Researcher: The target is human gamma-glutamylcyclotransferase: MANSGCKDVTGPDEESFLYFAYGSNLLTERIHLRNPSAAFFCVARLQDFKLDFGNSQGKTSQTWHGGIATIFQSPGDEVWGVVWKMNKSNLNSLDEQEGVKSGMYVVIEVKVATQEGKEITCRSYLMTNYESAPPSPQYKKIICMGAKENGLPLEYQEKLKAIEPNDYTGKVSEEIEDIIKKGETQTL

The starting nanobody, numbered sequentially along its chain, is: QLQLVESGGGLVQAGGSMRLSCAASRNIKFLRVGWHRQAPGKQRELVAKIFVDITNYADSVKGRFTISRDNTKNTVYLQMNSLKVEDTAVYYCAAGYQPRGFDYWGQGTQVTVSS

Folding the sequences together gives this model.
């Protein structure tokens, strides 16, 4: 039932929660690497926030070799993302993946709007202590692939493509390299 | 523009308690908010800050001061217990948007701790 752009998956119940993703978890294959039960719920907009990339506590990501996504309050700006329906049994695992205990990201609750304007409440994450830094080319590529795959607004997709990445030329994990390679060969 | 107004300062005996309030003119849920203080002849120093639910304290006040927030009132509090004479200062509320530091400052409130 998705009058507001949501898919066939019903809204949250006692067994699930909603997660708003705006970074690498925009891409279905990426979120499924560690959250195989994540179900697409809808595309949504977070008003008065802006997307940024940074090094948590001044430390560059060992996984991505560049700034990783965060959001910060910025009146008049907006962030688009994907809302995933998640099993509540996976809540602690998601927090662990986001480094909540070590303070990499903190849990927040946000109100997002579907493309039709319906407001829904979601769990999300942001970095509280970071220095702005550009993302790696691979990190940016995954974000752009997810935005295209899940149908974020075309104007927003163009904003993502315009982000200037850093000059990292090495590799990231084999799993991520394979995901990127699949996306390139499927453009035919 | 974001405006910040401190209140709750005054005179207190050493060992006593006092609570400062900082009322903000706009929503503070996702702002970094902090208390700074400046004693006579000293540089201004950060005392405590809060962003979301993450708090940080200067070593000189840990265990004695508590920063907290009421988002429905757009107000941040500094509960000061076990006050010492060296806590005497003008206390300033400050706030800012990430990734930058503190861009908005209140006018300050005097706290005087007498022996």
């Amino acid at each position: 039932m998705a009058n507001s752009g949501c898919k066939d998956v019903t809204g949250p119940d006692e067994e699930s929660f909603l997660y708003f993703a705006y970074g690498s978890n925009l891409l279905t294959e990426r979120i499924h690497l560690r959250n195989p039960s994540a179900a697409f719920f809808c595309v949504a907009r977070l008003q008065d926030f802006k997307l940024d990339f940074g090094n948590s506590q001044g430390k560059t990501s060992q996984t991505w070799h560049g700034g990783i996504a965060t959001i910060f309050q910025s009146p008049g700006d907006e962030v688009w993302g994907v809302v995933w329906k998640m099993n509540k049994s996976n809540l602690n695992s998601l927090d662990e993946q986001e480094g909540v205990k070590s303070g990499m990201y903190v849990v927040i609750e946000v109100k997002v709007a579907t493309q039709e304007g319906k407001e829904i409440t979601c769990r999300s994450y942001l970095m509280t202590n970071y220095e702005s830094a550009p993302p790696s080319p691979q990190y940016k590529k995954i974000i752009c692939m997810g935005a295209k795959e899940n149908g974020l607004p075309l104007e927003y997709q163009e904003k993502l493509k315009a982000i200037e990445p850093n000059d990292y030329t090495g590799k990231v994990s084999e799993e991520i390299e394979d995901i990127i390679k699949k996306g390139e060969t499927q453009t035919l | 523009q974001l405006q910040l107004v401190e209140s709750g300062g005054g005179l207190v005996q050493a060992g006593g308690s006092m609570r400062l309030s900082c009322a903000a003119s706009r929503n503070i849920k996702f702002l970094r908010v902090g208390w700074h203080r400046q004693a006579p002849g000293k540089q201004r120093e950060l005392v405590a800050k809060i962003f979301v639910d993450i708090t940080n304290y200067a070593d000189s006040v840990k265990g004695r001061f508590t920063i907290s927030r009421d988002n429905t009132k757009n107000t941040v509090y500094l509960q000061m217990n076990s006050l010492k004479v060296e806590d005497t200062a003008v206390y300033y509320c400050a706030a800012g948007y990430q990734p930058r530091g503190f861009d908005y400052w209140g006018q300050g409130t005097q706290v005087t701790v007498s022996s």

Modeller: Every structure and every effect on binding we discuss is predicted by computation, not measured.

Researcher: The first round makes V52W and P99W in the nanobody. What happens?

Modeller: V52 in CDR2 rests against target V106 and I108, and P99 in CDR3 against target F72 and Y130. The pair ranks far lower than the start. No reliable binding arrangement emerges. Tryptophan may be too bulky at either site or both.

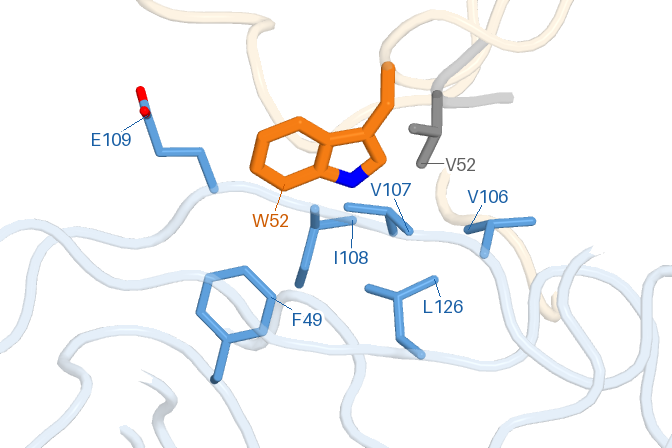
V52W is shown with target V106, I108 and L126, with the old side chain gray, the new one orange and target residues blue. Dashes in these pictures mark polar contacts in a single prediction; the description keeps to bonds found in a majority of the models.

Researcher: What about F30W with Q98F?

Modeller: F30 in CDR1 touches target F49, Q73 and I108. Q98 lies against target T128 and Y130 and hydrogen-bonds to the T128 backbone. The calculation strongly disfavors these replacements, and the nanobody's placement becomes uncertain. Phenylalanine's side chain cannot hydrogen-bond as glutamine's can, and tryptophan may crowd its site, but their effects can't be separated.

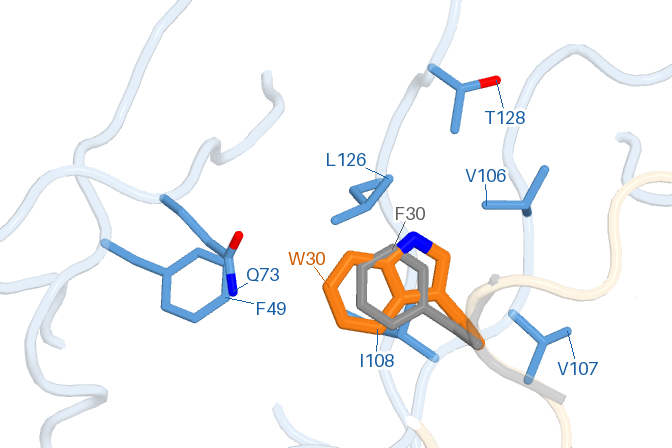
F30W is shown with target F49, Q73 and I108, the old binder overlaid on the new pose.

Researcher: And P99L alone, at the contact with target F72 and Y130?

Modeller: It is predicted to diminish binding greatly, leaving no trustworthy pose. Leucine is also hydrophobic, so proline's compact ring or its restraint on the loop probably matters.

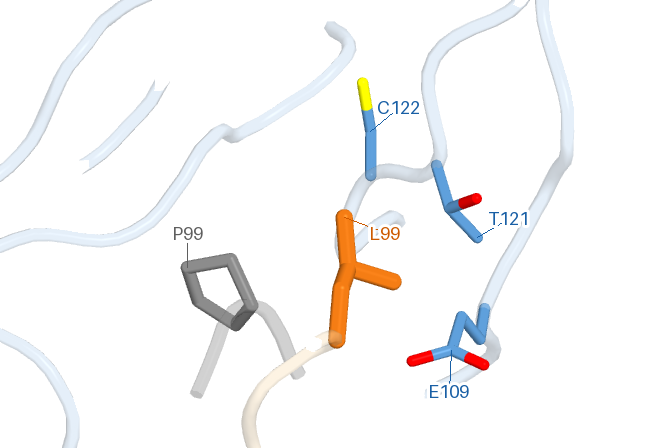
P99L is shown with target E109, T121 and C122, the old binder overlaid on the new pose.

Researcher: How does V52I do, where valine meets target V106 and I108?

Modeller: It ranks about the same, so the start remains the current lead. Isoleucine keeps I108 but loses V106, and binder P99 loses target Y130. The site seems to tolerate an extra carbon without rewarding it.

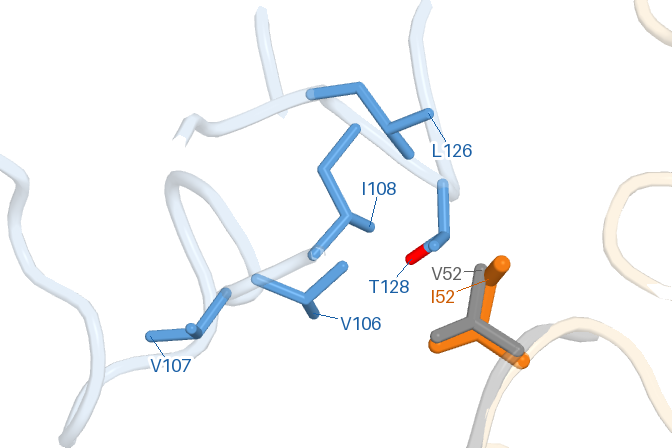
V52I is shown with target V106, I108 and L126.

Researcher: What does K29L do in CDR1?

Modeller: K29 only grazes target E109. The replacement is computed to be unfavorable, with no dependable placement. Losing lysine's attraction to glutamate might contribute, though so faint a contact is thin evidence.

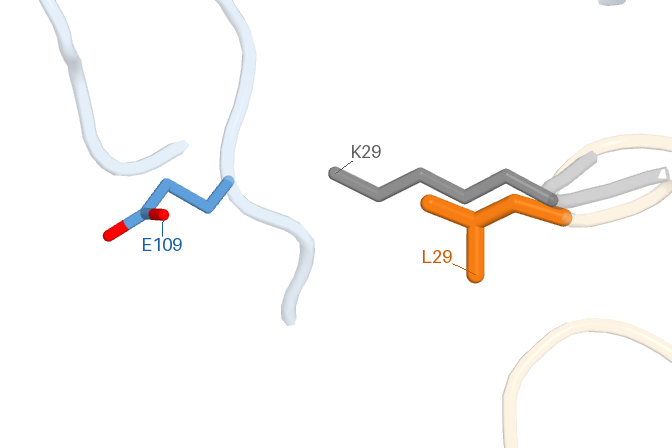
K29L is shown with target E109.

Researcher: Next is Q98S, changing the glutamine that meets target T128 and Y130.

Modeller: That ranks lower, and the complex is too uncertain to assign contacts. Serine is polar but may be too short to reach the target backbone while covering Y130.

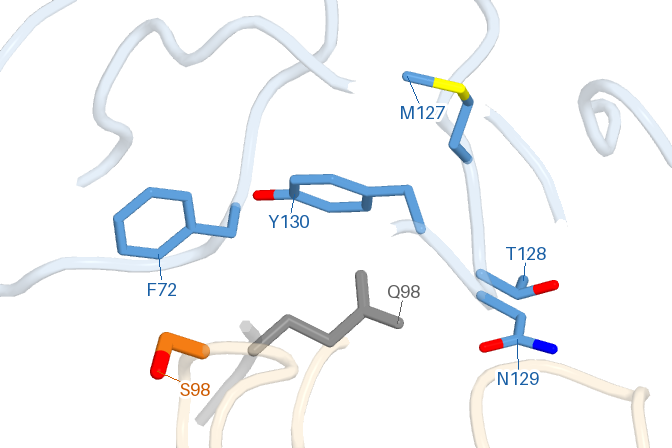
Q98S is shown with target M127, T128 and Y130.

Researcher: And its neighbor, Y97L?

Modeller: Y97 leans on target Q73 and P75. Leucine is disfavored by the calculation, and no clear pose results. Aromatic rings often stack well against proline, which a branched side chain may fail to reproduce.

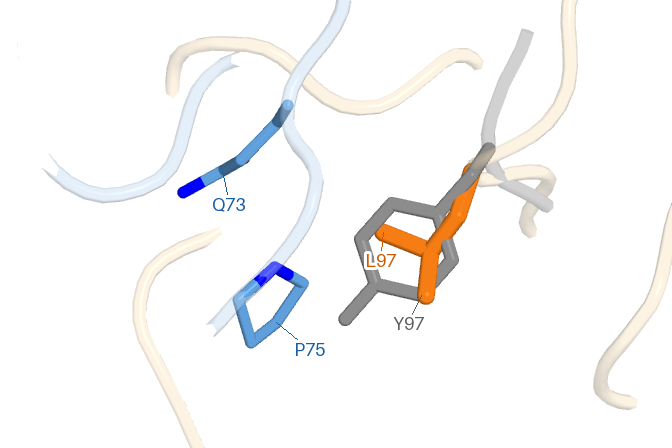
Y97L is shown with target Q73 and P75.

Researcher: What comes of N56D with P99R?

Modeller: N56 in CDR2 has no stable target contact, while P99 sits against target F72 and Y130. The pair is predicted to diminish binding, and the docking is unresolved. Flexible, charged arginine may suit that aromatic patch poorly, although N56D could contribute.

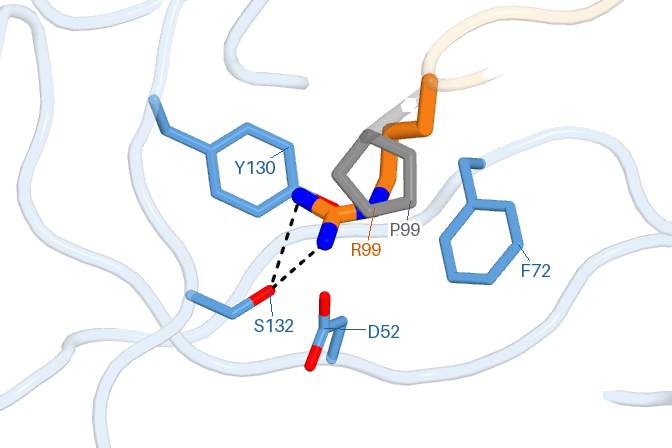
P99R is shown with target D52, F72, Y130 and S132.

Researcher: Still on the starting design, what about L31M with F51L?

Modeller: L31 brushes target Q73, and F51 lies against target L126 and T128. This design ranks far higher and becomes the current lead. M31 still only brushes Q73, L51 keeps just T128, and binder Q98 gains a hydrogen bond to the backbone of target M127. A smaller residue at 51 may let the loops settle better, but neither replacement is tested alone.

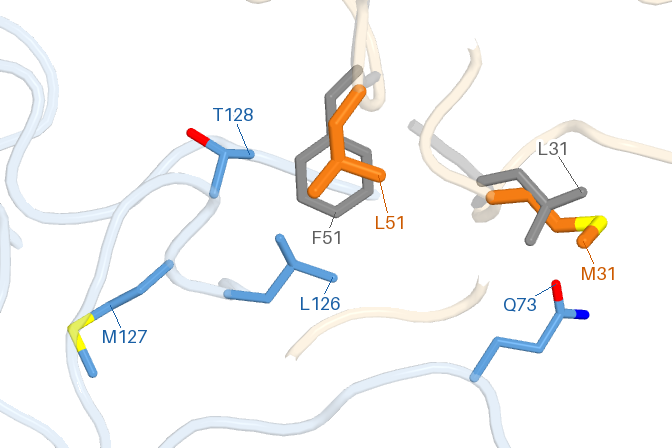
F51L and L31M are shown with target Q73, L126, M127 and T128.

Researcher: How do D53T and G101P fare on that design?

Modeller: Neither original residue touches the target consistently. Together the replacements are computed to be unfavorable and are dropped. T53 grazes target V106, P101 makes no lasting contact, and binder N56 gains a hydrogen bond to target N129. Those contacts don't explain the decline; proline might restrict a CDR3 shape that glycine allows.

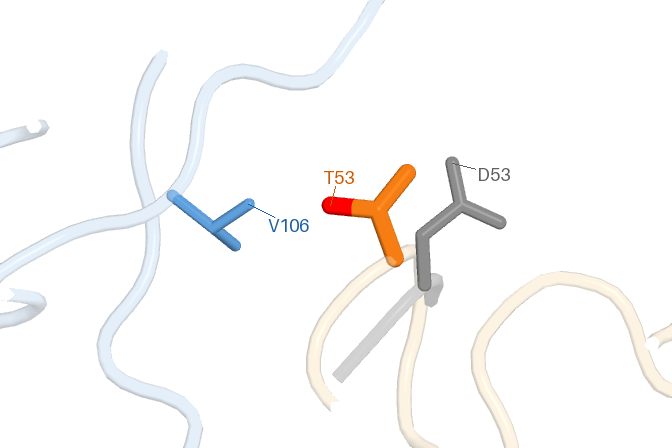
D53T is shown with target V106.

Researcher: What about L51N with V52F?

Modeller: L51 contacts target T128, and V52 target V106 and I108. The result ranks far lower than the current lead and lacks a credible pose. Asparagine may sacrifice nonpolar packing, while phenylalanine, like tryptophan earlier, may be too large at 52.

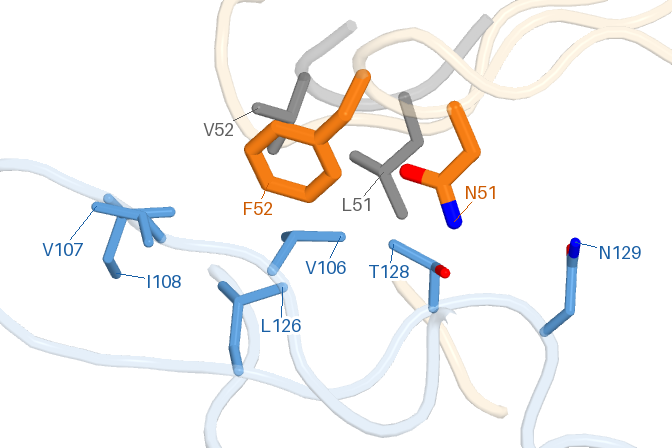
V52F and L51N are shown with target V106, I108 and T128.

Researcher: The next round pairs I28T with R32K.

Modeller: In CDR1, I28 has no persistent target contact and R32 just reaches target T128. The pair is predicted to boost binding and joins the current lead. Neither new residue holds a target contact, but binder F30 gains target L126 while V52 loses target V106. The benefit may come indirectly from loop positioning, and can't be assigned to either replacement.

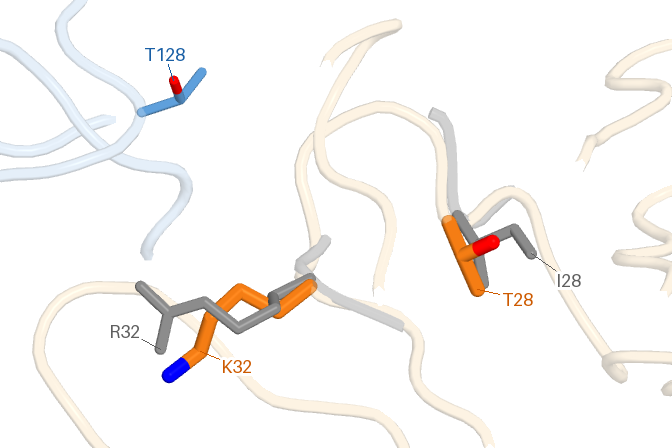
R32K and I28T are shown with target T128.

Researcher: What if K29L returns, alongside the reversal M31L?

Modeller: K29 now has no regular target partner, and M31 lightly touches target Q73. The ranking is essentially unchanged, so the current lead stays. L29 makes no stable contact, L31 grazes Q73, and binder Q98 picks up a hydrogen bond to the target T128 backbone, as in the start. Lysine may matter less once it is away from target E109. Methionine also looks dispensable, though the two effects could cancel.

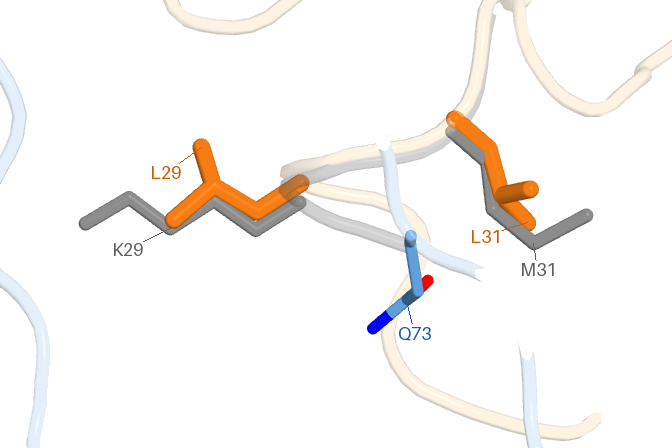
M31L and K29L are shown with target Q73.

Researcher: And I54V in CDR2?

Modeller: I54 sits against target V106 and T128. Valine is favored by the calculation and is kept. It touches the same residues, so the contacts don't explain the gain; its shorter branch may simply fit with less strain.

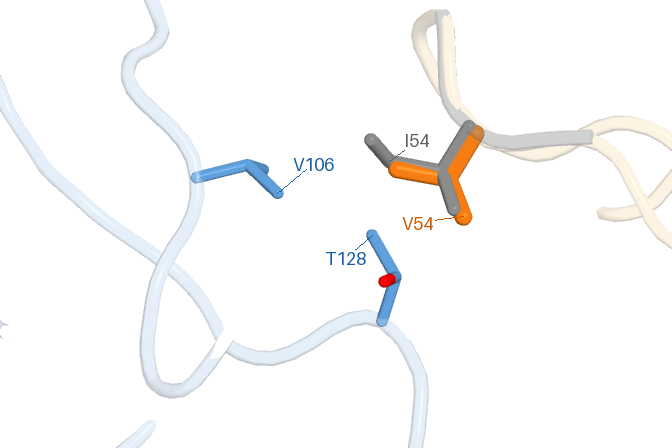
I54V is shown with target V106 and T128.

Researcher: Which design is best overall?

Modeller: The one carrying I28T, L31M, R32K, F51L and I54V, which ranks far higher than the start and has a confidently predicted interface: QLQLVESGGGLVQAGGSMRLSCAASRNTKFMKVGWHRQAPGKQRELVAKILVDVTNYADSVKGRFTISRDNTKNTVYLQMNSLKVEDTAVYYCAAGYQPRGFDYWGQGTQVTVSS

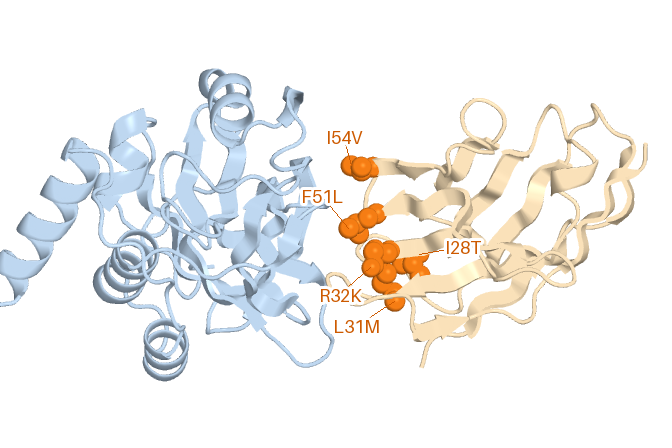
The whole final complex is shown with the target pale blue, the binder pale orange and side chains that differ from the start as orange spheres.

Researcher: So what does this target want from a binder?

Modeller: The predictions favor modest aliphatic side chains in CDR2, facing the target's strands and adjoining loop: L51 on target T128, V52 on I108, and V54 on V106 and T128. They favor retaining two aromatics, F30 against target F49, Q73, I108 and L126, and Y97 against Q73 and P75. Binder position 98 appears to need glutamine's reach and polarity, to hydrogen-bond to the target M127 backbone while touching T128 and Y130. Position 99 does best as proline, against target F72.

The calculations argue against replacing that proline, shortening Q98 to serine or exchanging Y97 for leucine. Aromatics at 52 or 98, tryptophan at 30, asparagine at 51 and proline at 101 also look risky, though that evidence comes only from paired replacements. Overall, predicted binding tends to benefit from a compact fit more than from added bulk.